# Substitutions in a minibinder against BlaI

Our target is the transcriptional regulator BlaI from Microbacteriaceae.

Target sequence: MTPSRNRGELEAAIMDILWASETGLTAKDVQARFSENIPAITTLITVLDRMCAKGQVSKSASGGRSFVFSATSNKVDHVTGLMKNALLSADDHMAALLHFAGTLSEDDRAFLRKAIDNS

Starting binder: HPDPRDLREVRRLFREKARYARSPDPRLAALAREFIRVARAKARRVRTQEDLESLLSLMQLQRAFLVEEAEEIARAAQ

Predicted structure:
Amino acid sequence: MTPSRNRGELEAAIMDILWASETGLTAKDVQARFSENIPAITTLITVLDRMCAKGQVSKSASGGRSFVFSATSNKVDHVTGLMKNALLSADDHMAALLHFAGTLSEDDRAFLRKAIDNS
Amino acid sequence: HPDPRDLREVRRLFREKARYARSPDPRLAALAREFIRVARAKARRVRTQEDLESLLSLMQLQRAFLVEEAEEIARAAQ
Repeated sequence: MTPSRNRGELEAAIMDILWASETGLTAKDVQARFSENIPAITTLITVLDRMCAKGQVSKSASGGRSFVFSATSNKVDHVTGLMKNALLSADDHMAALLHFAGTLSEDDRAFLRKAIDNS
Repeated sequence: HPDPRDLREVRRLFREKARYARSPDPRLAALAREFIRVARAKARRVRTQEDLESLLSLMQLQRAFLVEEAEEIARAAQ
């Protein structure tokens, strides 16, 4: 509905809303969490359906009642997955890793090293 | 080649939405009309069974929302 947000921005906002929630949310609950540029409910339902098809969001319902939506993984796992997919898509995985590591701050490198060592 | 059972379900879901579009409640009717518009646009692009299943997924979410809205309207009238 609103021209001020593209689909990728809307998907990111939805993920932030779901990650902030301790429980699953209905489409109305998700809409109510927007403070500005509130998406039309029809748009939200279409986007949530697509996010479910991509595996980012899970839905649950029984008996044809309203669906409840949740993030399939926490934010850290989601971002980690995106990074892994981007690296696997690179023609030269080692060169891509070395370039990425070189752009990180010392704090970010330390964080990643801990995450790698604990896996 | 699209599954005939899924094609029949799509047609059933469109007929059900059309019934909501004739609701005396103007908000429910407007919502149903918008859902029909979106579903028709997606239906025109269906080429494969995967496309058909994607359309059904969307239409079922739309239906669940319409059912819930209709029930809420009924509760508010009591």

Every structure here is computed rather than measured, as is every judgment of whether a change strengthens, weakens or preserves binding.

## 1. Phenylalanine at 62

We begin with the starting binder as our reference, the best design so far, and put phenylalanine in place of Gln62, a helix 3 residue that grazes the target's Ile45. This is predicted to be very harmful. No reliable binding arrangement emerges, perhaps because the ring lacks room among these neighbors.

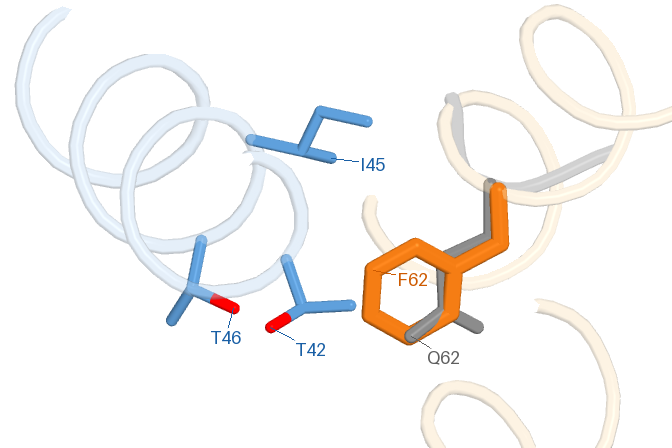
Phenylalanine (orange) in place of Gln62 (gray), overlaid on the reference pose, with target residues Thr42, Ile45 and Thr46 in blue. Throughout, dashed lines are the polar contacts of just the one model drawn; the text counts only contacts that most of the models share.

## 2. Methionine at 65

A turn along helix 3, we have methionine in place of Phe65, whose ring rests against the target's Lys28, Ile41 and Ile45. Binding is predicted to weaken sharply. The mutant cannot be placed with confidence; a flexible chain may fill this space less well than the ring.

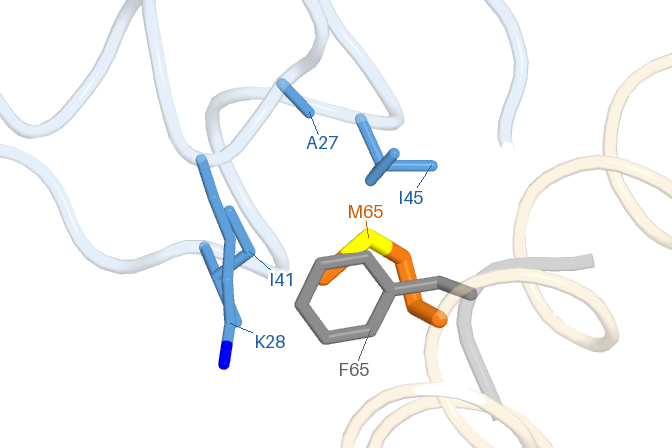
Methionine in place of Phe65, with target residues Ala27, Lys28, Ile41 and Ile45.

## 3. Glutamate at 5

Now to helix 1, with glutamate in place of Arg5, which has no lasting contact with the target. The charge reversal is predicted to be very harmful, leaving no dependable complex. Interface contacts do not explain this.

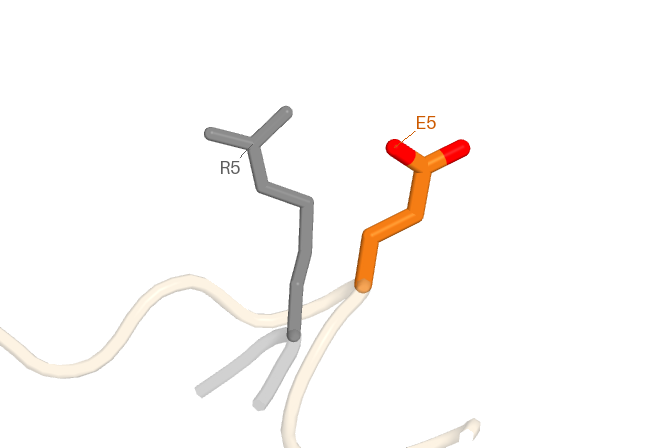
Glutamate in place of Arg5, with no target residue near enough to draw.

## 4. Threonine at 34, tryptophan at 54

This mutant has threonine in place of Glu34 on helix 2 and tryptophan in place of Ser54 on helix 3. The glutamate leans on the target's Thr42, and the serine brushes its Asp49. Together they are predicted to weaken binding greatly. The binder's position becomes uncertain. Tryptophan's bulk is a plausible cause, but we cannot separate the substitutions.

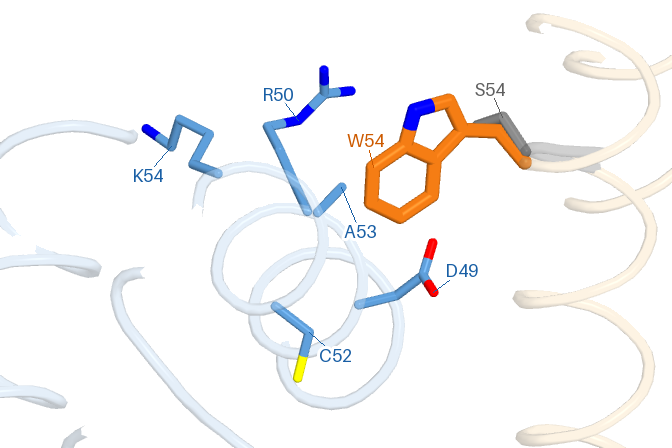
Tryptophan in place of Ser54, overlaid on the reference pose near target residues Asp49, Arg50 and Ala53.

## 5. Methionine at 64

Next comes methionine in place of Ala64, whose methyl group reaches from helix 3 to the target's Phe67. Predicted binding falls steeply, and no trustworthy arrangement is found. The helix may lie too close to that ring to admit a long side chain.

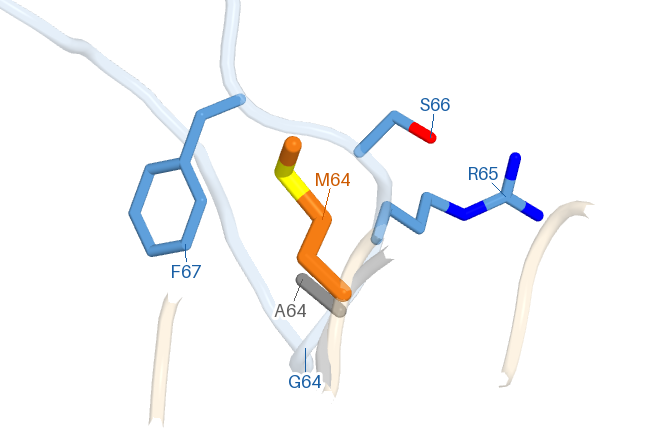
Methionine in place of Ala64, overlaid on the reference pose beside target residues Gly64, Arg65, Ser66 and Phe67.

## 6. Arginine at 34 and 62

Consider arginine in place of both Glu34, which meets the target's Thr42, and Gln62, which skims its Ile45. The pair is predicted to be very harmful, with no convincing complex. Long, positive side chains may suit this uncharged patch poorly, though either could be responsible.

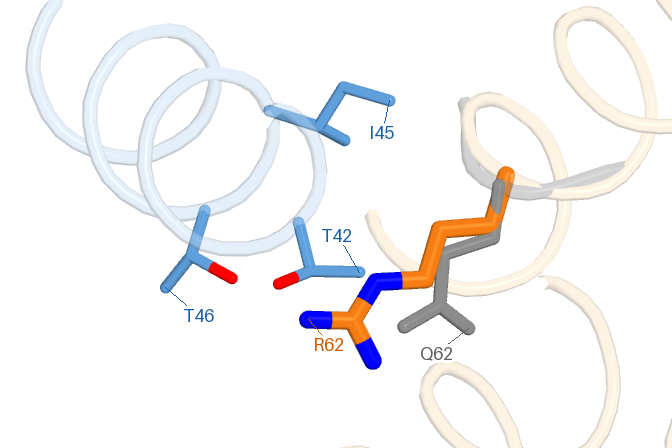
Arginine in place of Gln62, overlaid on the reference pose by target residues Thr42, Ile45 and Thr46.

## 7. Aspartate at 34

Here we have aspartate in place of Glu34, shortening the side chain that lies against the target's Thr42. This is predicted to be helpful. Aspartate keeps the same contact, so the reason is not obvious; a shorter chain may give up less freedom on binding. The mutant with Asp34 becomes our reference.

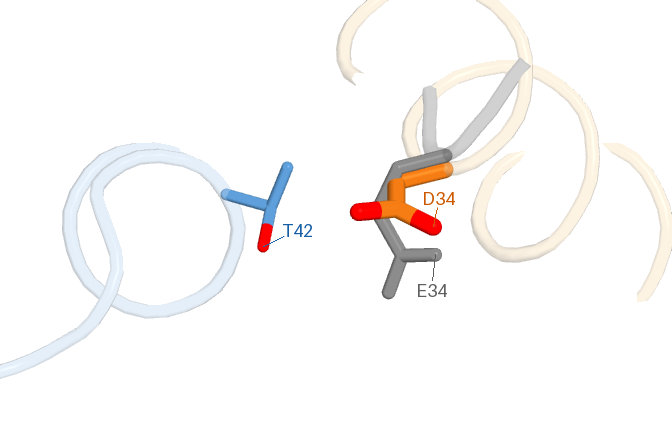
Aspartate in place of Glu34, with the target's Thr42.

## 8. Phenylalanine at 62, with Asp34

On this reference, we put phenylalanine in place of Gln62, still only just reaching the target's Ile45. It is again predicted to weaken binding severely, and the binder finds no reliable placement. Shortening residue 34 is apparently not enough to accommodate the ring.

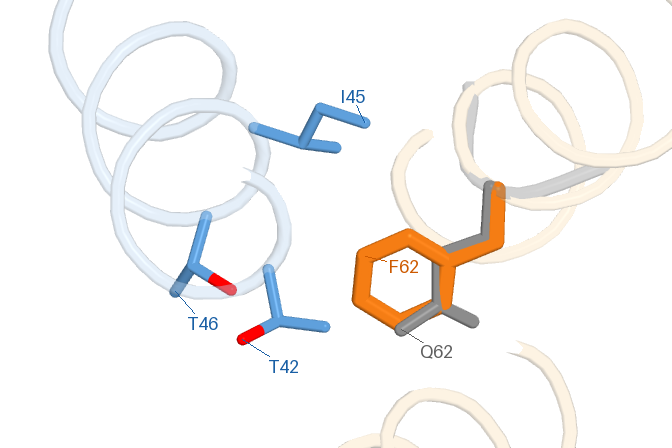
Phenylalanine in place of Gln62, overlaid on the reference pose with target residues Thr42, Ile45 and Thr46.

## 9. Leucine at 65

What about leucine in place of Phe65, the ring covering the target's Lys28, Ile41 and Ile45? It is predicted to be very harmful. As with methionine, no dependable complex forms, which suggests that hydrophobic character alone does not satisfy this position.

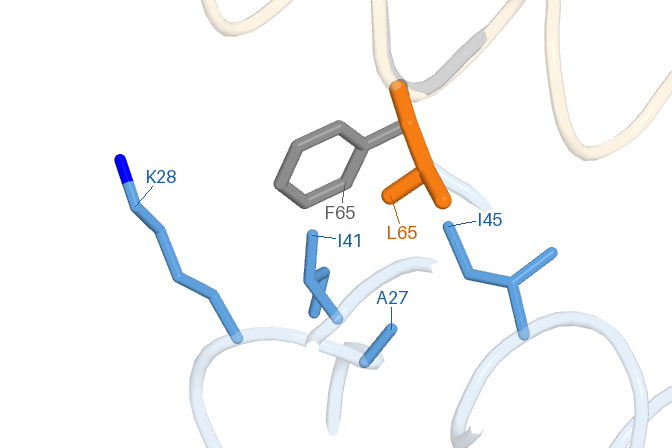
Leucine in place of Phe65, overlaid on the reference pose with target residues Ala27, Lys28, Ile41 and Ile45.

## 10. Glutamate at 60, glutamine at 65

Helix 3 now takes glutamate in place of Gln60, which grazes the target's Phe67, and glutamine in place of Phe65, which contacts its Lys28, Ile41 and Ile45. The combination is predicted to strengthen binding, and both substitutions join Asp34 in the reference.

Glu60 still only grazes Phe67. Gln65 stays against the isoleucines but leaves Lys28, and the binder's Leu58 loses the target's Thr46. Glutamine may suit a partly exposed site, and the added negative charge may complement basic target residues nearby. Neither substitution is tested alone, so neither gets the credit.

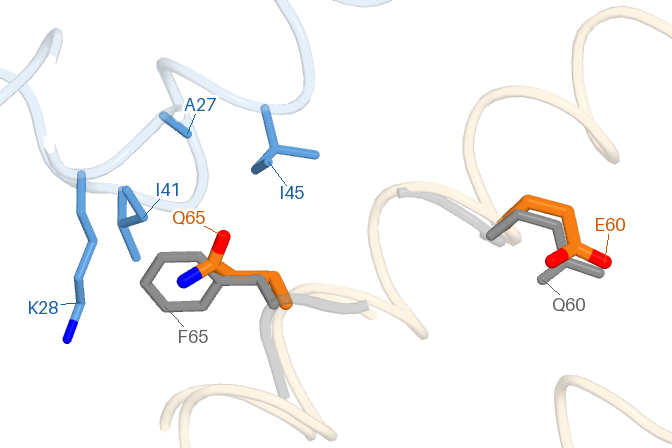
Glutamine in place of Phe65 and glutamate in place of Gln60, with target residues Ala27, Lys28, Ile41 and Ile45.

## 11. Asparagine at 60

We continue with asparagine in place of Glu60, which lightly touches the target's Phe67. A large loss of binding is predicted. Asn60 holds no steady contact, and the binder shifts on the target. Glutamate's reach, its charge or both may help keep the helix in register.

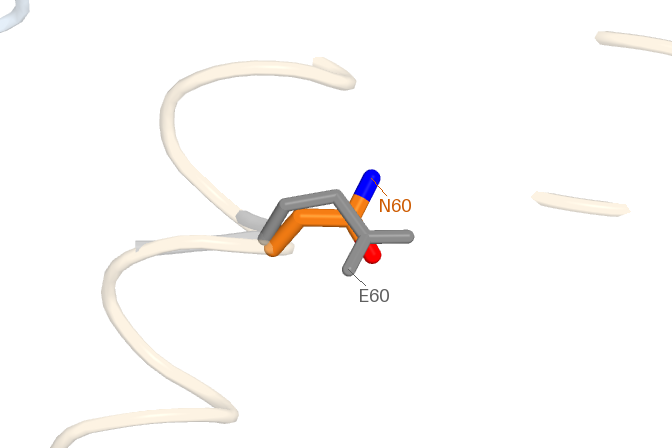
Asparagine in place of Glu60, with the reference binder overlaid on the new pose and no target residue within drawing range.

## 12. Phenylalanine at 58

Now take phenylalanine in place of Leu58, a helix 3 residue resting on the target's Asp49. This is predicted to be very harmful. The ring reaches Ile45 and Thr46 on the target as well as Asp49, but the binder's Ser57 loses its hydrogen bond to Asp49. Notice the trade: the broader contact seems to come at the cost of a more valuable polar one.

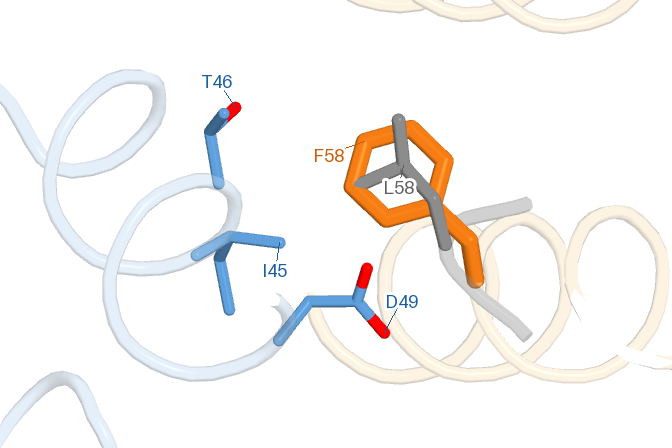
Phenylalanine in place of Leu58, with target residues Ile45, Thr46 and Asp49.

## 13. Arginine at 57

Next door, we put arginine in place of Ser57, which hydrogen-bonds to the target's Asp49 and Lys59. Binding is predicted to weaken greatly, with no credible placement of the binder. Arginine could in principle pair with Asp49, but it is probably too long here and may repel Lys59.

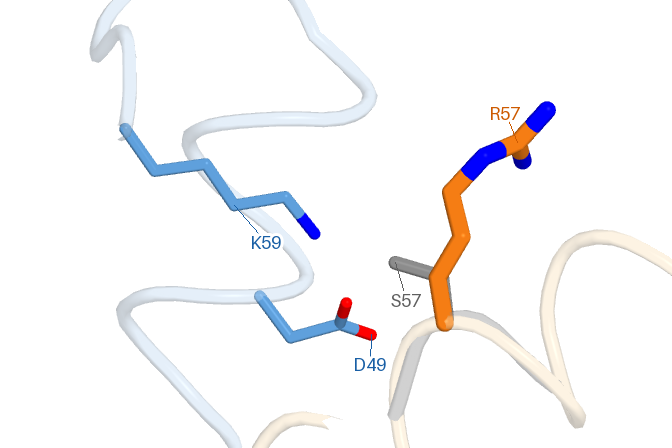
Arginine in place of Ser57, overlaid on the reference pose with target residues Asp49 and Lys59.

## 14. Phenylalanine at 62, with Asp34, Glu60 and Gln65

The current reference receives phenylalanine in place of Gln62, whose contact with the target's Ile45 remains marginal. This time it is predicted to be helpful, and Phe62 is carried forward.

The ring settles onto the target's Thr42 and Ile45. Around it, the binder's Asp34 gains a hydrogen bond to Thr42, and its Leu58 and Leu61 both reach Ile45. Only Glu60 and Gln65 distinguish this mutant from mutant 8, so the effect depends on context. One reading is that Phe65, a helical turn away, competes for the same space, and that replacing it frees room.

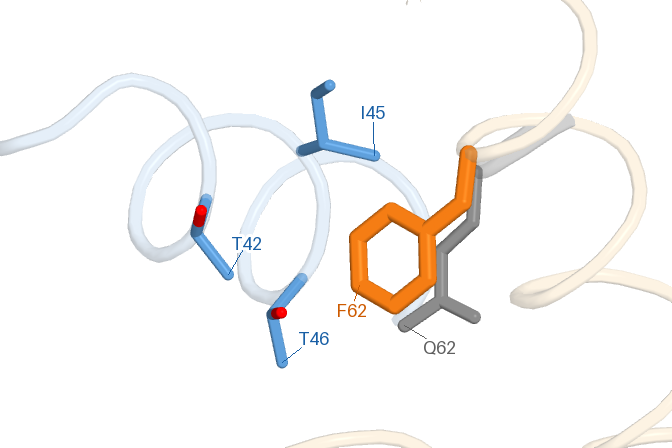
Phenylalanine in place of Gln62, with target residues Thr42, Ile45 and Thr46.

## 15. Valine at 60, tryptophan at 72

This mutant has valine in place of Glu60, which now lies against the target's Phe67, and tryptophan in place of Glu72, which forms a salt bridge from helix 3 to the target's Lys28. The pair is predicted to be very harmful. The binder sits differently, with Val60 on the target's Thr42, Ile45 and Thr46, and Trp72 without a stable partner. Exchanging charges for hydrophobic groups may favor a competing arrangement, though we cannot apportion the blame.

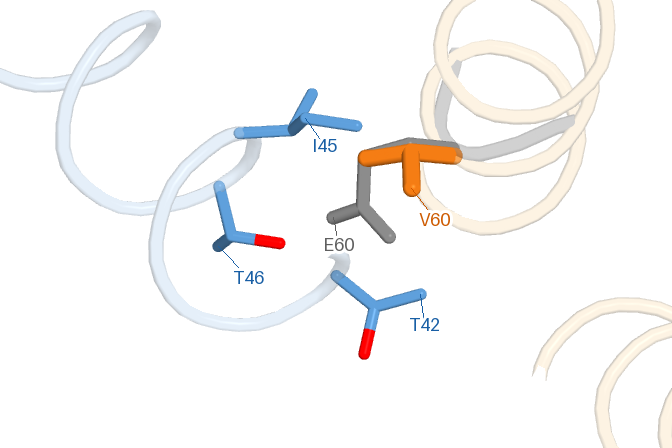
Valine in place of Glu60, with the reference binder overlaid on the new pose by target residues Thr42, Ile45 and Thr46.

## 16. Isoleucine at 62

Suppose we put isoleucine in place of Phe62, which covers the target's Thr42 and Ile45. This is predicted to weaken binding. Ile62 scarcely reaches Ile45, the binder's Leu58 and Leu61 lose that residue, and Asp34 loses its hydrogen bond, although Leu61 picks up the target's Lys59. The shorter, branched chain probably cannot span the patch.

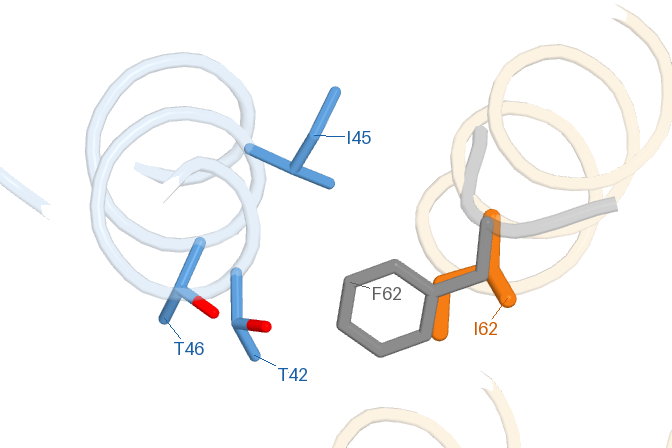
Isoleucine in place of Phe62, with target residues Thr42, Ile45 and Thr46.

## 17. Asparagine at 62

With asparagine in place of Phe62, an amide replaces the ring over the target's Thr42 and Ile45. The substitution is predicted to be harmful. Asn62 merely brushes Ile45, and the hydrogen bond from the binder's Asp34 to Thr42 disappears again. Since polar and nonpolar replacements both fall short, the ring's size and shape likely matter.

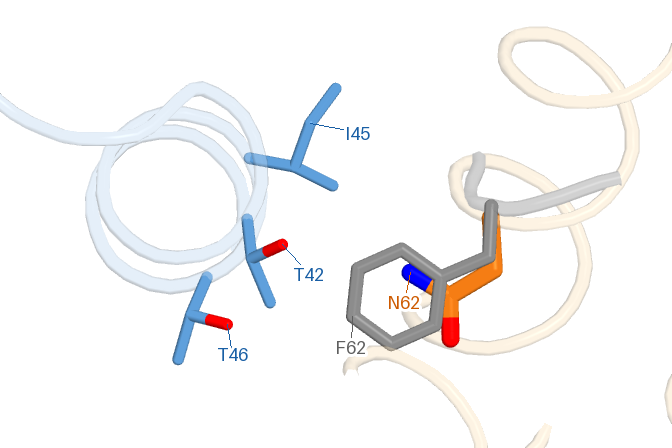
Asparagine in place of Phe62, with target residues Thr42, Ile45 and Thr46.

## 18. Lysine at 62, arginine at 69

Here we combine lysine in place of Phe62, on the target's Thr42 and Ile45, with arginine in place of Glu69, a helix 3 residue salt-bridged to the target's Lys28. Binding is predicted to weaken drastically, and no reliable complex remains. Losing the ring, facing Lys28 with a like charge, or both could account for it.

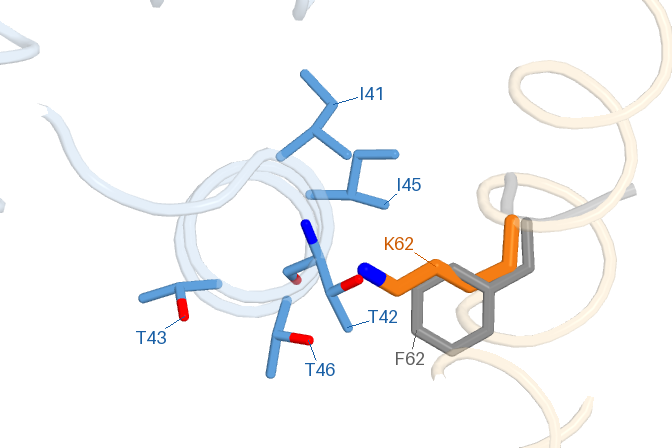
Lysine in place of Phe62, overlaid on the reference pose near target residues Ile41, Thr42, Ile45 and Thr46.

## What BlaI wants from a binder

The best design overall is mutant 14, carrying Asp34, Glu60, Phe62 and Gln65. It is predicted to bind far better than the starting binder, with a confidently modelled interface.

Final binder: HPDPRDLREVRRLFREKARYARSPDPRLAALARDFIRVARAKARRVRTQEDLESLLSLMELFRAQLVEEAEEIARAAQ

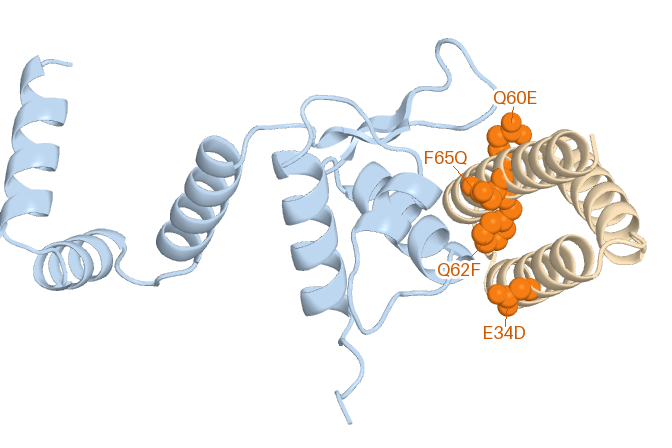
The whole final complex, with the target in pale blue, the binder in pale orange and the side chains that differ from the start as orange spheres.

The predictions favor a close hydrophobic fit around the target's Thr42 and Ile45. The binder supplies it with Phe35 and Val38 from helix 2 and Leu58, Leu61 and Phe62 from helix 3, while its short Asp34 hydrogen-bonds to Thr42. An aromatic ring at 62 is favored only in the background containing Glu60 and Gln65, so these residues are best treated as a set.

Around that center, the models favor well-matched polar partners. The binder's small Ser57 hydrogen-bonds to the target's Asp49 and Lys59, and its acidic Glu69 and Glu72 pair with Lys28. Along the target's loop, Phe67 meets the binder's Glu60, Leu61 and Ala64. The binder's Glu68 hydrogen-bonds to the target's Ser66, while Val67 touches the target's Arg65 and Glu71 forms a salt bridge with it, although no mutant tests those positions.

The predictions argue against extra bulk at binder positions 57, 58 and 64, asparagine at 60, smaller replacements for Phe62, and methionine or leucine at 65 in the backgrounds tried. Every mutant that adds positive charge or removes a salt bridge to the target's Lys28 also fares poorly, though most carry paired substitutions. Above all, they favor side chains that fill the patch at Thr42 and Ile45 while leaving the surrounding hydrogen bonds and salt bridges intact.